The target is a DUF211 domain-containing protein.

Target sequence: MVNQLIHIKRMVIDALKPRETTILDLSKALCLIKGVDEVETTVTEVDVKTETIKLIIKGRDINYEDIVKIMQENSAVIRSVDEINVSKASEETDSLE

Starting binder: NNYYTLEEIEYMLDELNKIANQLDAINDTLKAILKAQEGVEGEDEDVAPPGELTKKQKKTLRSIRQTILLLNYVIRRRIKYLEKQREELLQ

Here is the predicted structure of the unmutated complex.
């Protein structure tokens, strides 16, 4: 079996965050992860102490473990990964940034 | 067909709100502890901690805060449900 390097290009995540953590701060922290190019964050539900958010994370080679670390550092909880897009790495050797 | 009497609803709401308030207090304490540990350097000699929390200890506290966040969400959803049931009984 031939193994090819598989890159995550896009993820959609349903998560909880504390009210005091702004989506600005969280989005910036996520966007600084190596391999992440863009983060879109939407607040879908607001409660007294929590907010439910939808994260759309796009990039060249997204490392899920890095996302988990940043979420934990910000006391946010991943509830589910709702969408994922992956691709083979061979086309990325020529791709423009 | 409500599943609970008004008395049962009021009892449950009182207890759930107490739990939510306690979780908030714990979370606020953990937030303060973690904020004090965010790599503030130098002049803590007047406060006598044995040193900084280890990376493992900080990770544990962050994990506890994640659990509290989830519990708070669940408890407050239950409170909203019971408040709706109470409203229906009171008309």
């Amino acid at each position: 079996m031939v193994n090819q390097l598989i890159h995550i290009k896009r993820m959609v995540i349903d998560a909880l965050k504390p009210r005091e953590t702004t989506i600005l701060d969280l989005s910036k922290a996520l966007c600084l992860i190596k391999g992440v190019d863009e983060v879109e964050t939407t607040v879908t539900e607001v409660d007294v102490k929590t907010e439910t958010i939808k994260l759309i994370i796009k990039g060249r080679d997204i490392n899920y473990e890095d996302i988990v670390k940043i979420m934990q550092e910000n006391s946010a909880v991943i509830r589910s990964v709702d969408e994922i897009n992956v691709s083979k790495a061979s086309e990325e050797t020529d791709s423009l940034e | 067909n409500n599943y609970y009497t008004l008395e049962e609803i009021e009892y449950m709401l009182d207890e759930l709100n107490k739990i939510a308030n306690q979780l908030d207090a714990i979370n606020d304490t953990l937030k303060a502890i973690l904020k004090a540990q965010e790599g503030v350097e130098g002049e803590d000699e007047d406060v006598a901690p044995p040193g900084e929390l280890t990376k493992k200890q900080k990770k544990t506290l962050r994990s506890i805060r994640q659990t509290i966040l989830l519990l708070n969400y669940v408890i407050r959803r239950r409170i909203k449900y019971l408040e709706k049931q109470r409203e229906e009984l009171l008309q």

All structures and binding outcomes here are predictions from modelled interfaces, not measurements.

In the presence of K59L/Q66L/Y73V, predicted binding is weaker than for the starting design. All three sites lie on binder helix 2. K59 only grazes target Q72, but Q66 hydrogen-bonds to target Q72 and the A76 backbone, and Y73 to target R79. The mutant has no reliable placement on the target. Losing those bonds is a plausible cause, and the start remains the running best.

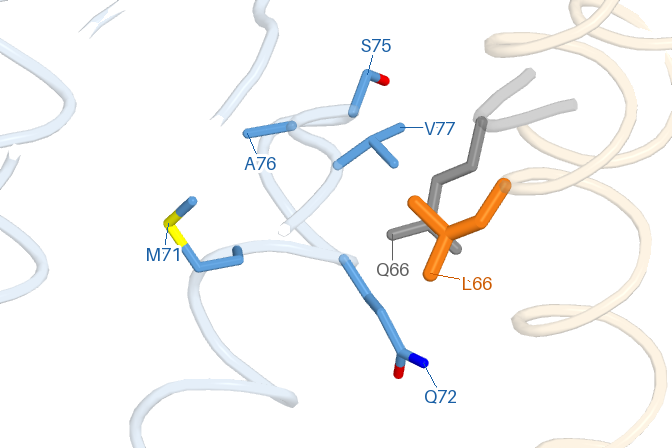
Q66L beside target M71, Q72, S75, A76 and V77, with the old side chain gray, the new one orange and target residues blue. Each close-up shows one of several predicted models, with close polar atoms joined by dashes; some don't hold up in repeat predictions, and the text doesn't count them.

Modelled binding also deteriorates after D24L/R65F. Binder D24, on helix 1, rests against target K49, while R65, on helix 2, forms a salt bridge with target E20 and a hydrogen bond with target S75. Hydrophobic replacements seem poorly matched to these polar partners, though the mutant's position is too uncertain to show what they do.

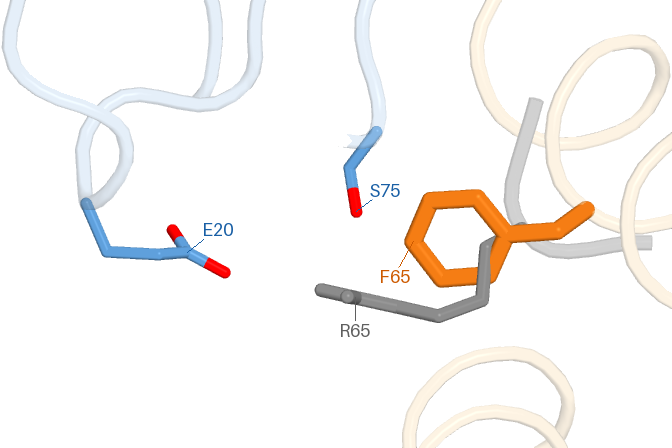
R65F with target E20 and S75.

Once R76Y is in the sequence, affinity is predicted to be much higher. The arginine on helix 2 lies against target V48, whereas the tyrosine covers both V48 and K49. Binder D24 now forms a salt bridge with that lysine, although R65 loses its bridge to target E20. The ring probably offers a broad surface to the valine and the lysine's aliphatic stem. This mutant becomes the running best.

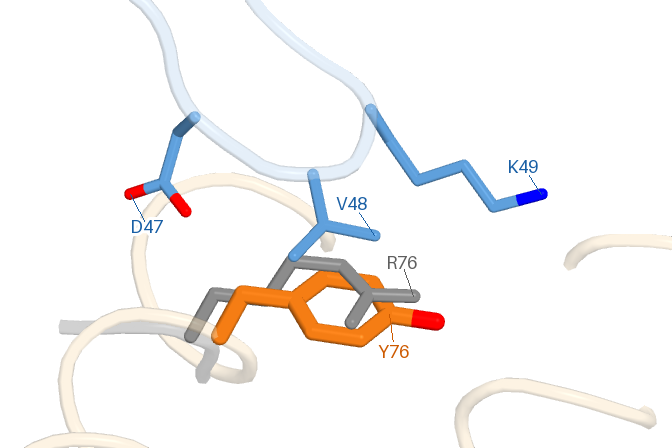
R76Y with target D47, V48 and K49.

Variant R62L/N72F behaves as an improved binder in the model. On helix 2, L62 keeps the arginine's contact with target Q72 and extends to E73, while F72 takes over from asparagine against target K49. Binder R65 regains its salt bridge to target E20, and Q66 settles against target S75. Better nonpolar packing at either site could explain the gain, and both substitutions are carried forward.

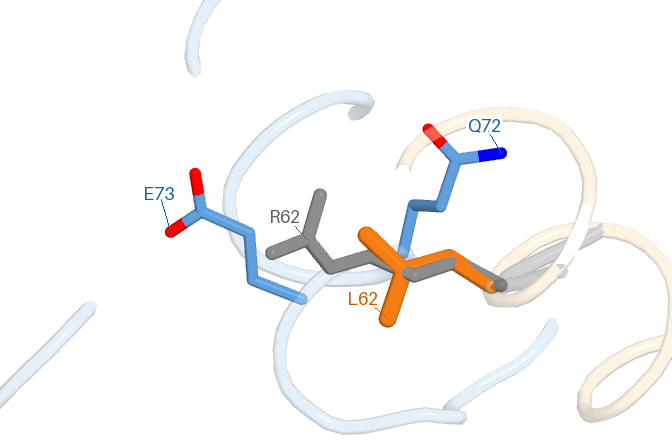
R62L with target Q72 and E73.

With R65M/Q66N present, computed binding appears diminished. Methionine gives up the arginine's bonds to target E20 and S75 and finds no stable partner. Asparagine, a methylene shorter than glutamine, still touches target V77 but loses the hydrogen bonds to Q72 and the A76 backbone. Binder L62 also slips off target E73, and a new salt bridge from binder K31 to target E20 apparently cannot compensate.

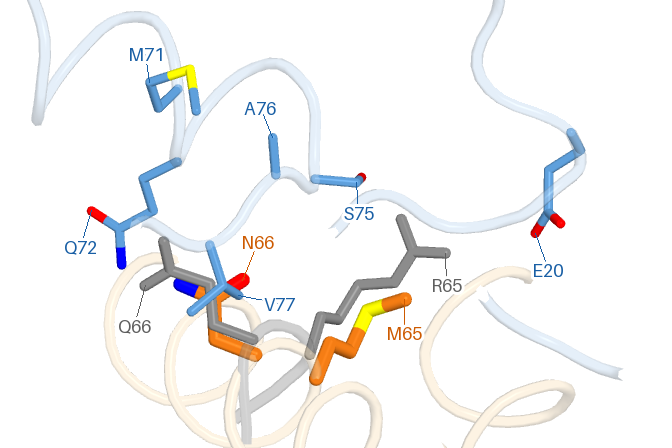
R65M/Q66N with target E20, Q72, S75, A76 and V77.

Predicted binding improves after L69Y/L70W/R77N, all on helix 2. Y69 keeps the leucine's contacts with target P18 and T50, trading L16, K17 and V77 for packing against S75 and a hydrogen bond to E20. The other sites loosen: W70 only skims target V77, where leucine sat closely, and N77 gives up a salt bridge to target E45. The tyrosine looks the likeliest contributor, but this mutant alone cannot establish that. All three enter the running best.

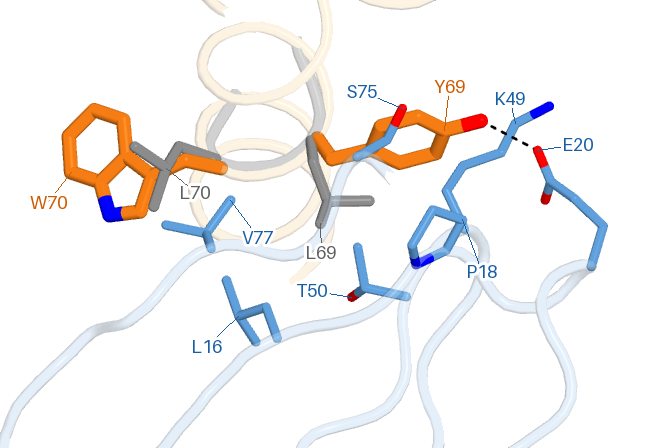
L69Y/L70W with target L16, P18, E20, T50, S75 and V77.

Once F72E/Y76V is introduced, affinity is expected to be much lower. Binder E72 still lies against target K49 but forms no salt bridge with it, and V76 reaches target V48 while losing K49. Removing both rings from around the lysine is the likely cost, and a complementary charge does not make up for it.

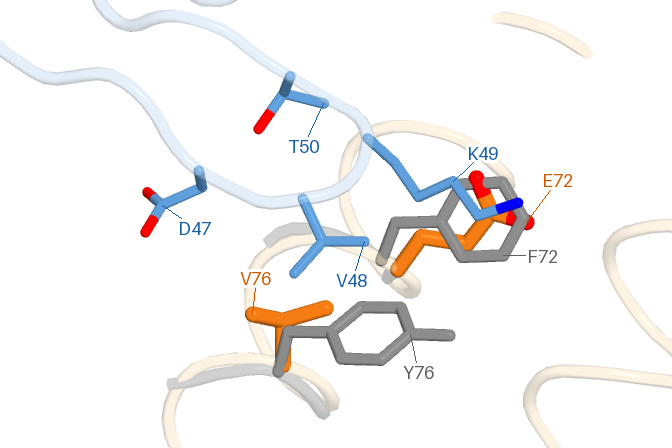
F72E/Y76V with target D47, V48, K49 and T50.

Variant Y73E is modelled as a compromised binder. Glutamate keeps the contact with target L16 and replaces the tyrosine's hydrogen bond to target R79 with a salt bridge. That looks a fair exchange, but a carboxylate is costly to desolvate and probably covers the leucine less well than a ring does.

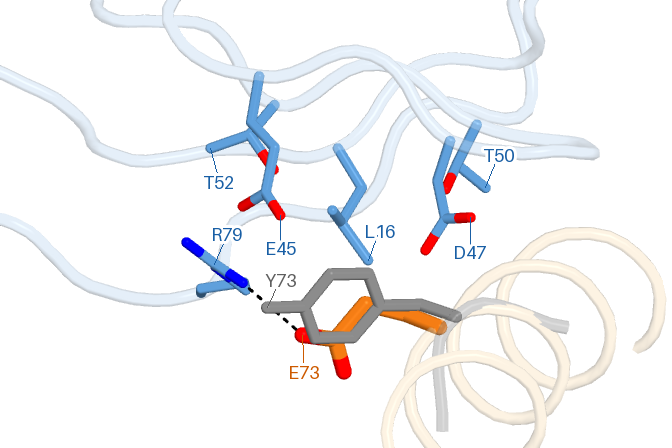
Y73E with target L16, E45, D47, T50, T52 and R79.

In the presence of L62M/R65Y/N77L, predicted binding falls sharply. In the running best, L62 leans on target Q72, R65 hydrogen-bonds to target S75, and N77 sits at the fringe near target E45 and D47. The mutant adopts no dependable binding mode, so its contacts cannot explain the drop. Replacing R65 again accompanies a loss, though again alongside other substitutions.

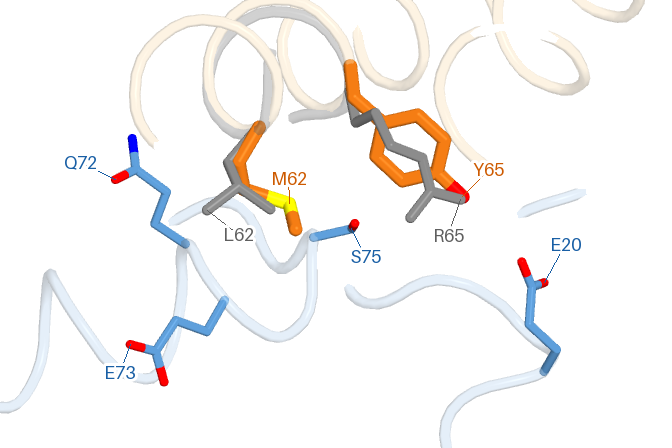
L62M/R65Y laid onto the earlier design's pose, with target E20, Q72, E73 and S75.

Computed binding remains comparable after F72Y/N77R. Binder Y72 meets target K49 as the phenylalanine does, and R77 restores the salt bridge to target E45. Unless the two effects cancel, the added hydroxyl is tolerated and this ion pair is worth little. The running best keeps F72 and N77.

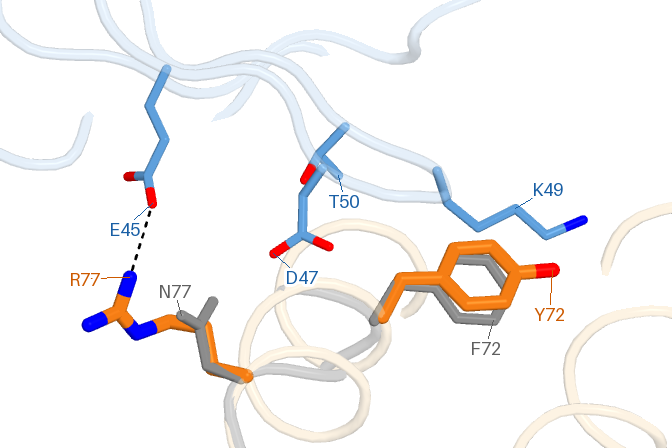
F72Y/N77R with target E45, D47, K49 and T50.

With L62V/K80Q in the sequence, affinity is predicted to be far lower. V62 still touches target Q72, and position 80, further along helix 2, is marginal with either side chain. Binder Q66, however, loses its hydrogen bond to target Q72 while gaining packing against A76 and V77. Valine's poor helix propensity may contribute, but these modest contact changes do not readily explain so large a loss.

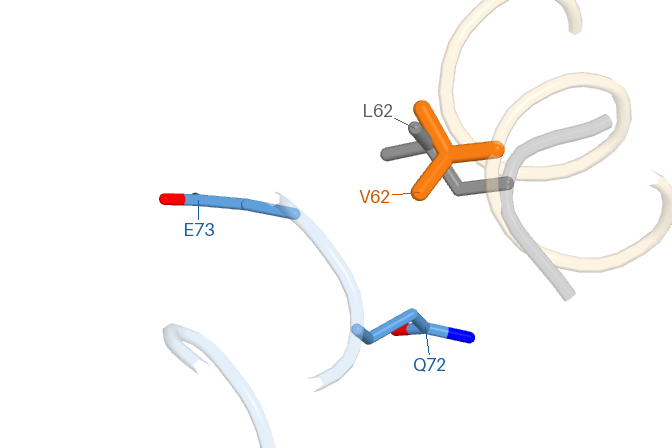
L62V with target Q72 and E73.

Variant K59S/Y69L/Y76D behaves as a severely compromised binder in the prediction. Position 59 stays peripheral, and L69 returns to the target patch around L16 and V77, giving up the hydrogen bond to E20. Binder D76 loses the ring's packing on target V48 and K49 and puts a negative charge beside target D47. That repulsion probably adds to the damage, despite a new salt bridge between binder K31 and target E20.

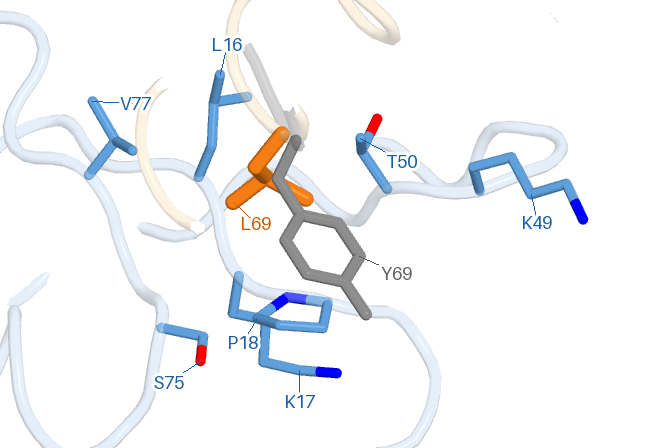
Y69L in the triple mutant, with target L16, K17, P18, T50, S75 and V77.

In the presence of Y69L alone, modelled binding appears diminished. Leucine recovers target L16, K17 and V77 but loses S75 and the hydrogen bond to E20. This isolates a benefit of tyrosine, plausibly because it combines packing with a polar tip. The loss is smaller than in the preceding mutant, suggesting that the other substitutions there carry a cost of their own.

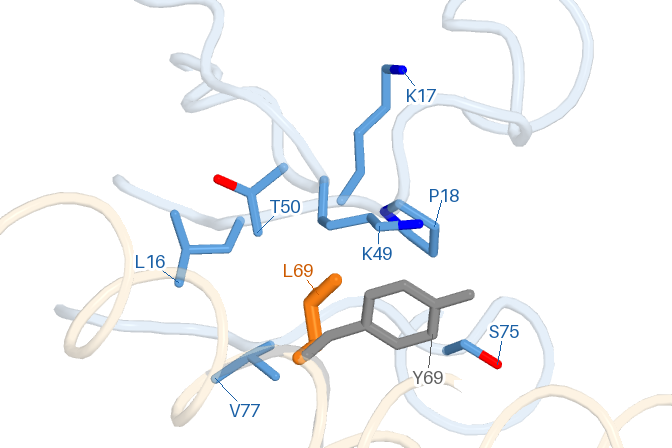
Y69L alone, with target L16, K17, P18, T50, S75 and V77.

Predicted binding deteriorates greatly after D24K/L62I/Y76L. No trustworthy complex emerges, so any explanation rests on the old contacts. D24K turns the salt-bridge partner of target K49 into a like charge, Y76L removes a ring from target V48 and K49, and L62I puts a β-branched residue next to target Q72. Any of these could contribute.

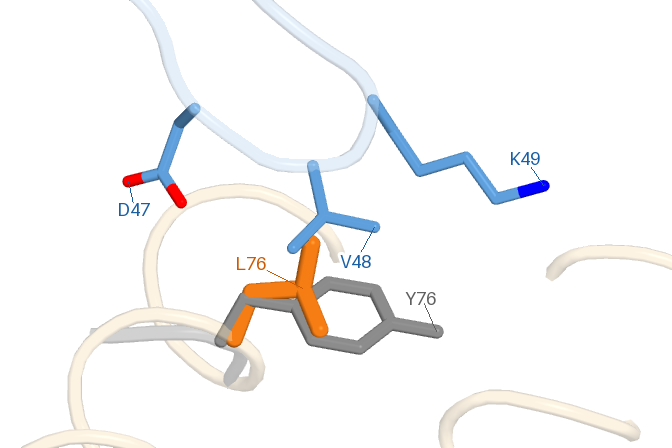
Y76L laid onto the earlier design's pose, with target D47, V48 and K49.

Once Y69D/Y73W is in place, expected affinity is much lower. Here too the binder cannot be positioned with certainty. Aspartate would remove the ring from target P18 and T50 and bring an acid toward E20. Tryptophan remains aromatic, but it is bulkier and lacks the hydroxyl that tyrosine can offer target R79. Their separate effects are unknown.

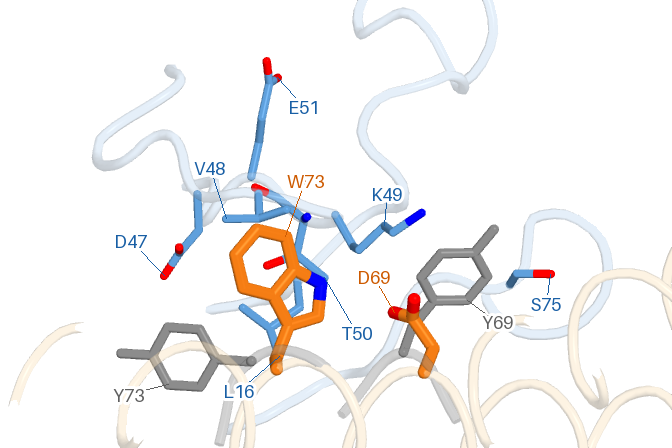
Y69D/Y73W laid onto the earlier design's pose, with target L16, D47, V48, K49, T50, E51 and S75.

Variant F72H is computed to be a far poorer binder. Histidine still contacts target K49, but binder Y76, one helical turn away, no longer does, and a new hydrogen bond from binder Y73 to target E45 brings no rescue. The rings at 72 and 76 seem to work together, and the smaller, more polar imidazole may fail to support that arrangement.

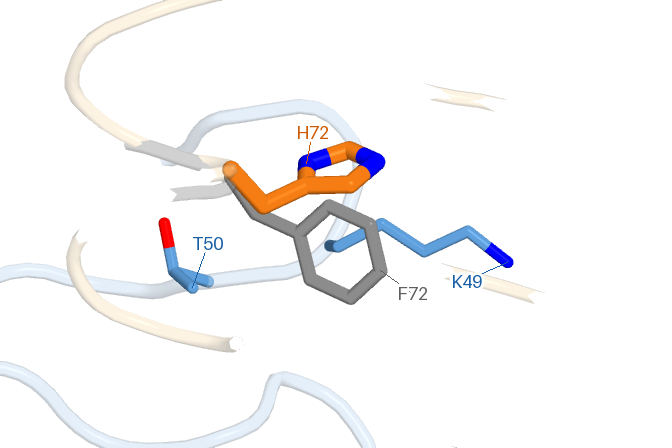
F72H with target K49 and T50.

With D24A/Q66I present, predicted binding is greatly diminished. Alanine abandons the salt bridge to target K49. Isoleucine fits against target Q72, S75 and V77, but its side chain cannot hydrogen-bond to Q72 or the A76 backbone, and binder L62 loses its hold on target Q72 as well. Packing apparently cannot replace these polar interactions, though the two sites' shares are unresolved.

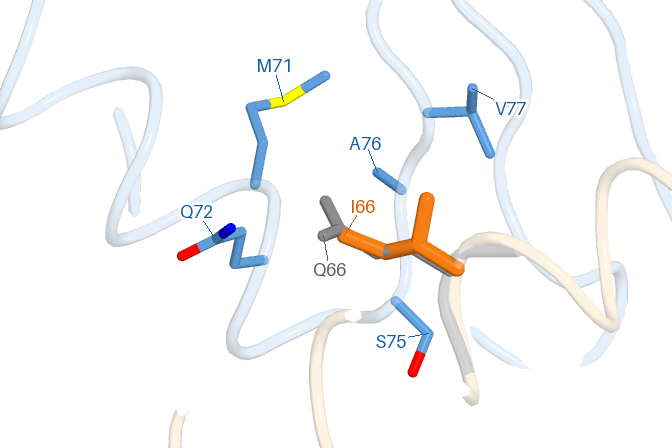
Q66I with target M71, Q72, S75, A76 and V77.

Modelled binding remains comparable after K59S/K80R. S59, like the lysine, only brushes target Q72. Binder R80 gains a salt bridge to target D47 and Y73 a hydrogen bond to target E45, while Q66 loses its hydrogen bond to target Q72. These changes may offset one another or simply matter little, and neither substitution is kept.

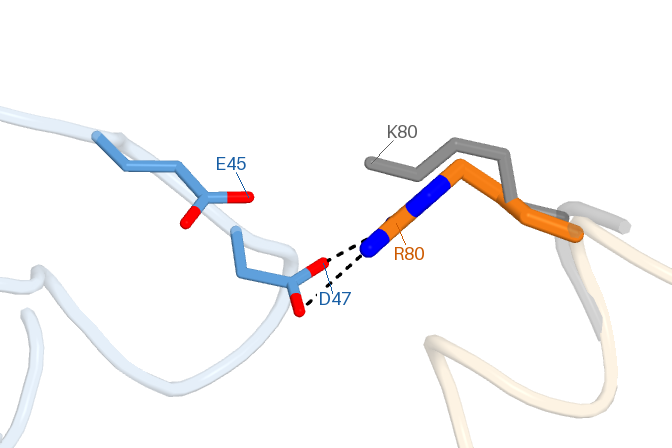
K80R with target E45 and D47.

The best design overall carries R62L/L69Y/L70W/N72F/R76Y/R77N. Its interface is modelled with confidence, and it is predicted to bind far better than the start.

Final binder: NNYYTLEEIEYMLDELNKIANQLDAINDTLKAILKAQEGVEGEDEDVAPPGELTKKQKKTLLSIRQTIYWLFYVIYNRIKYLEKQREELLQ

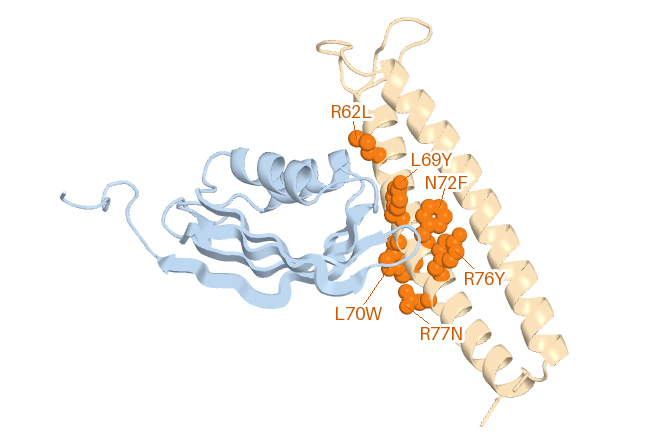
The final complex, with the target pale blue, the binder pale orange and side chains that differ from the start as orange spheres.

The predictions favor a binder that presents a row of aromatic side chains along helix 2. Around target V48 and K49, they prefer tyrosine at binder position 76 and phenylalanine at 72, where tyrosine also seems acceptable. Tyrosine suits position 69, packing against target P18, T50 and S75 while hydrogen-bonding to E20, and position 73, covering target L16 while hydrogen-bonding to R79. Single substitutions support all four choices.

The supporting positions are less certain, because they change only in combination. The favored set is aspartate at 24 to pair with target K49, leucine at 62 against target Q72, arginine at 65 for target S75, and glutamine at 66 to reach target Q72 and the A76 backbone. Binder positions 59, 77 and 80 look peripheral, and extra salt bridges to target E45 or D47 bring no evident gain. The predictions argue against acidic or smaller residues in place of the rings, including histidine at 72. More tentatively, they also disfavor β-branched residues at 62 and hydrophobic replacements for the polar side chains at 24, 65 and 66.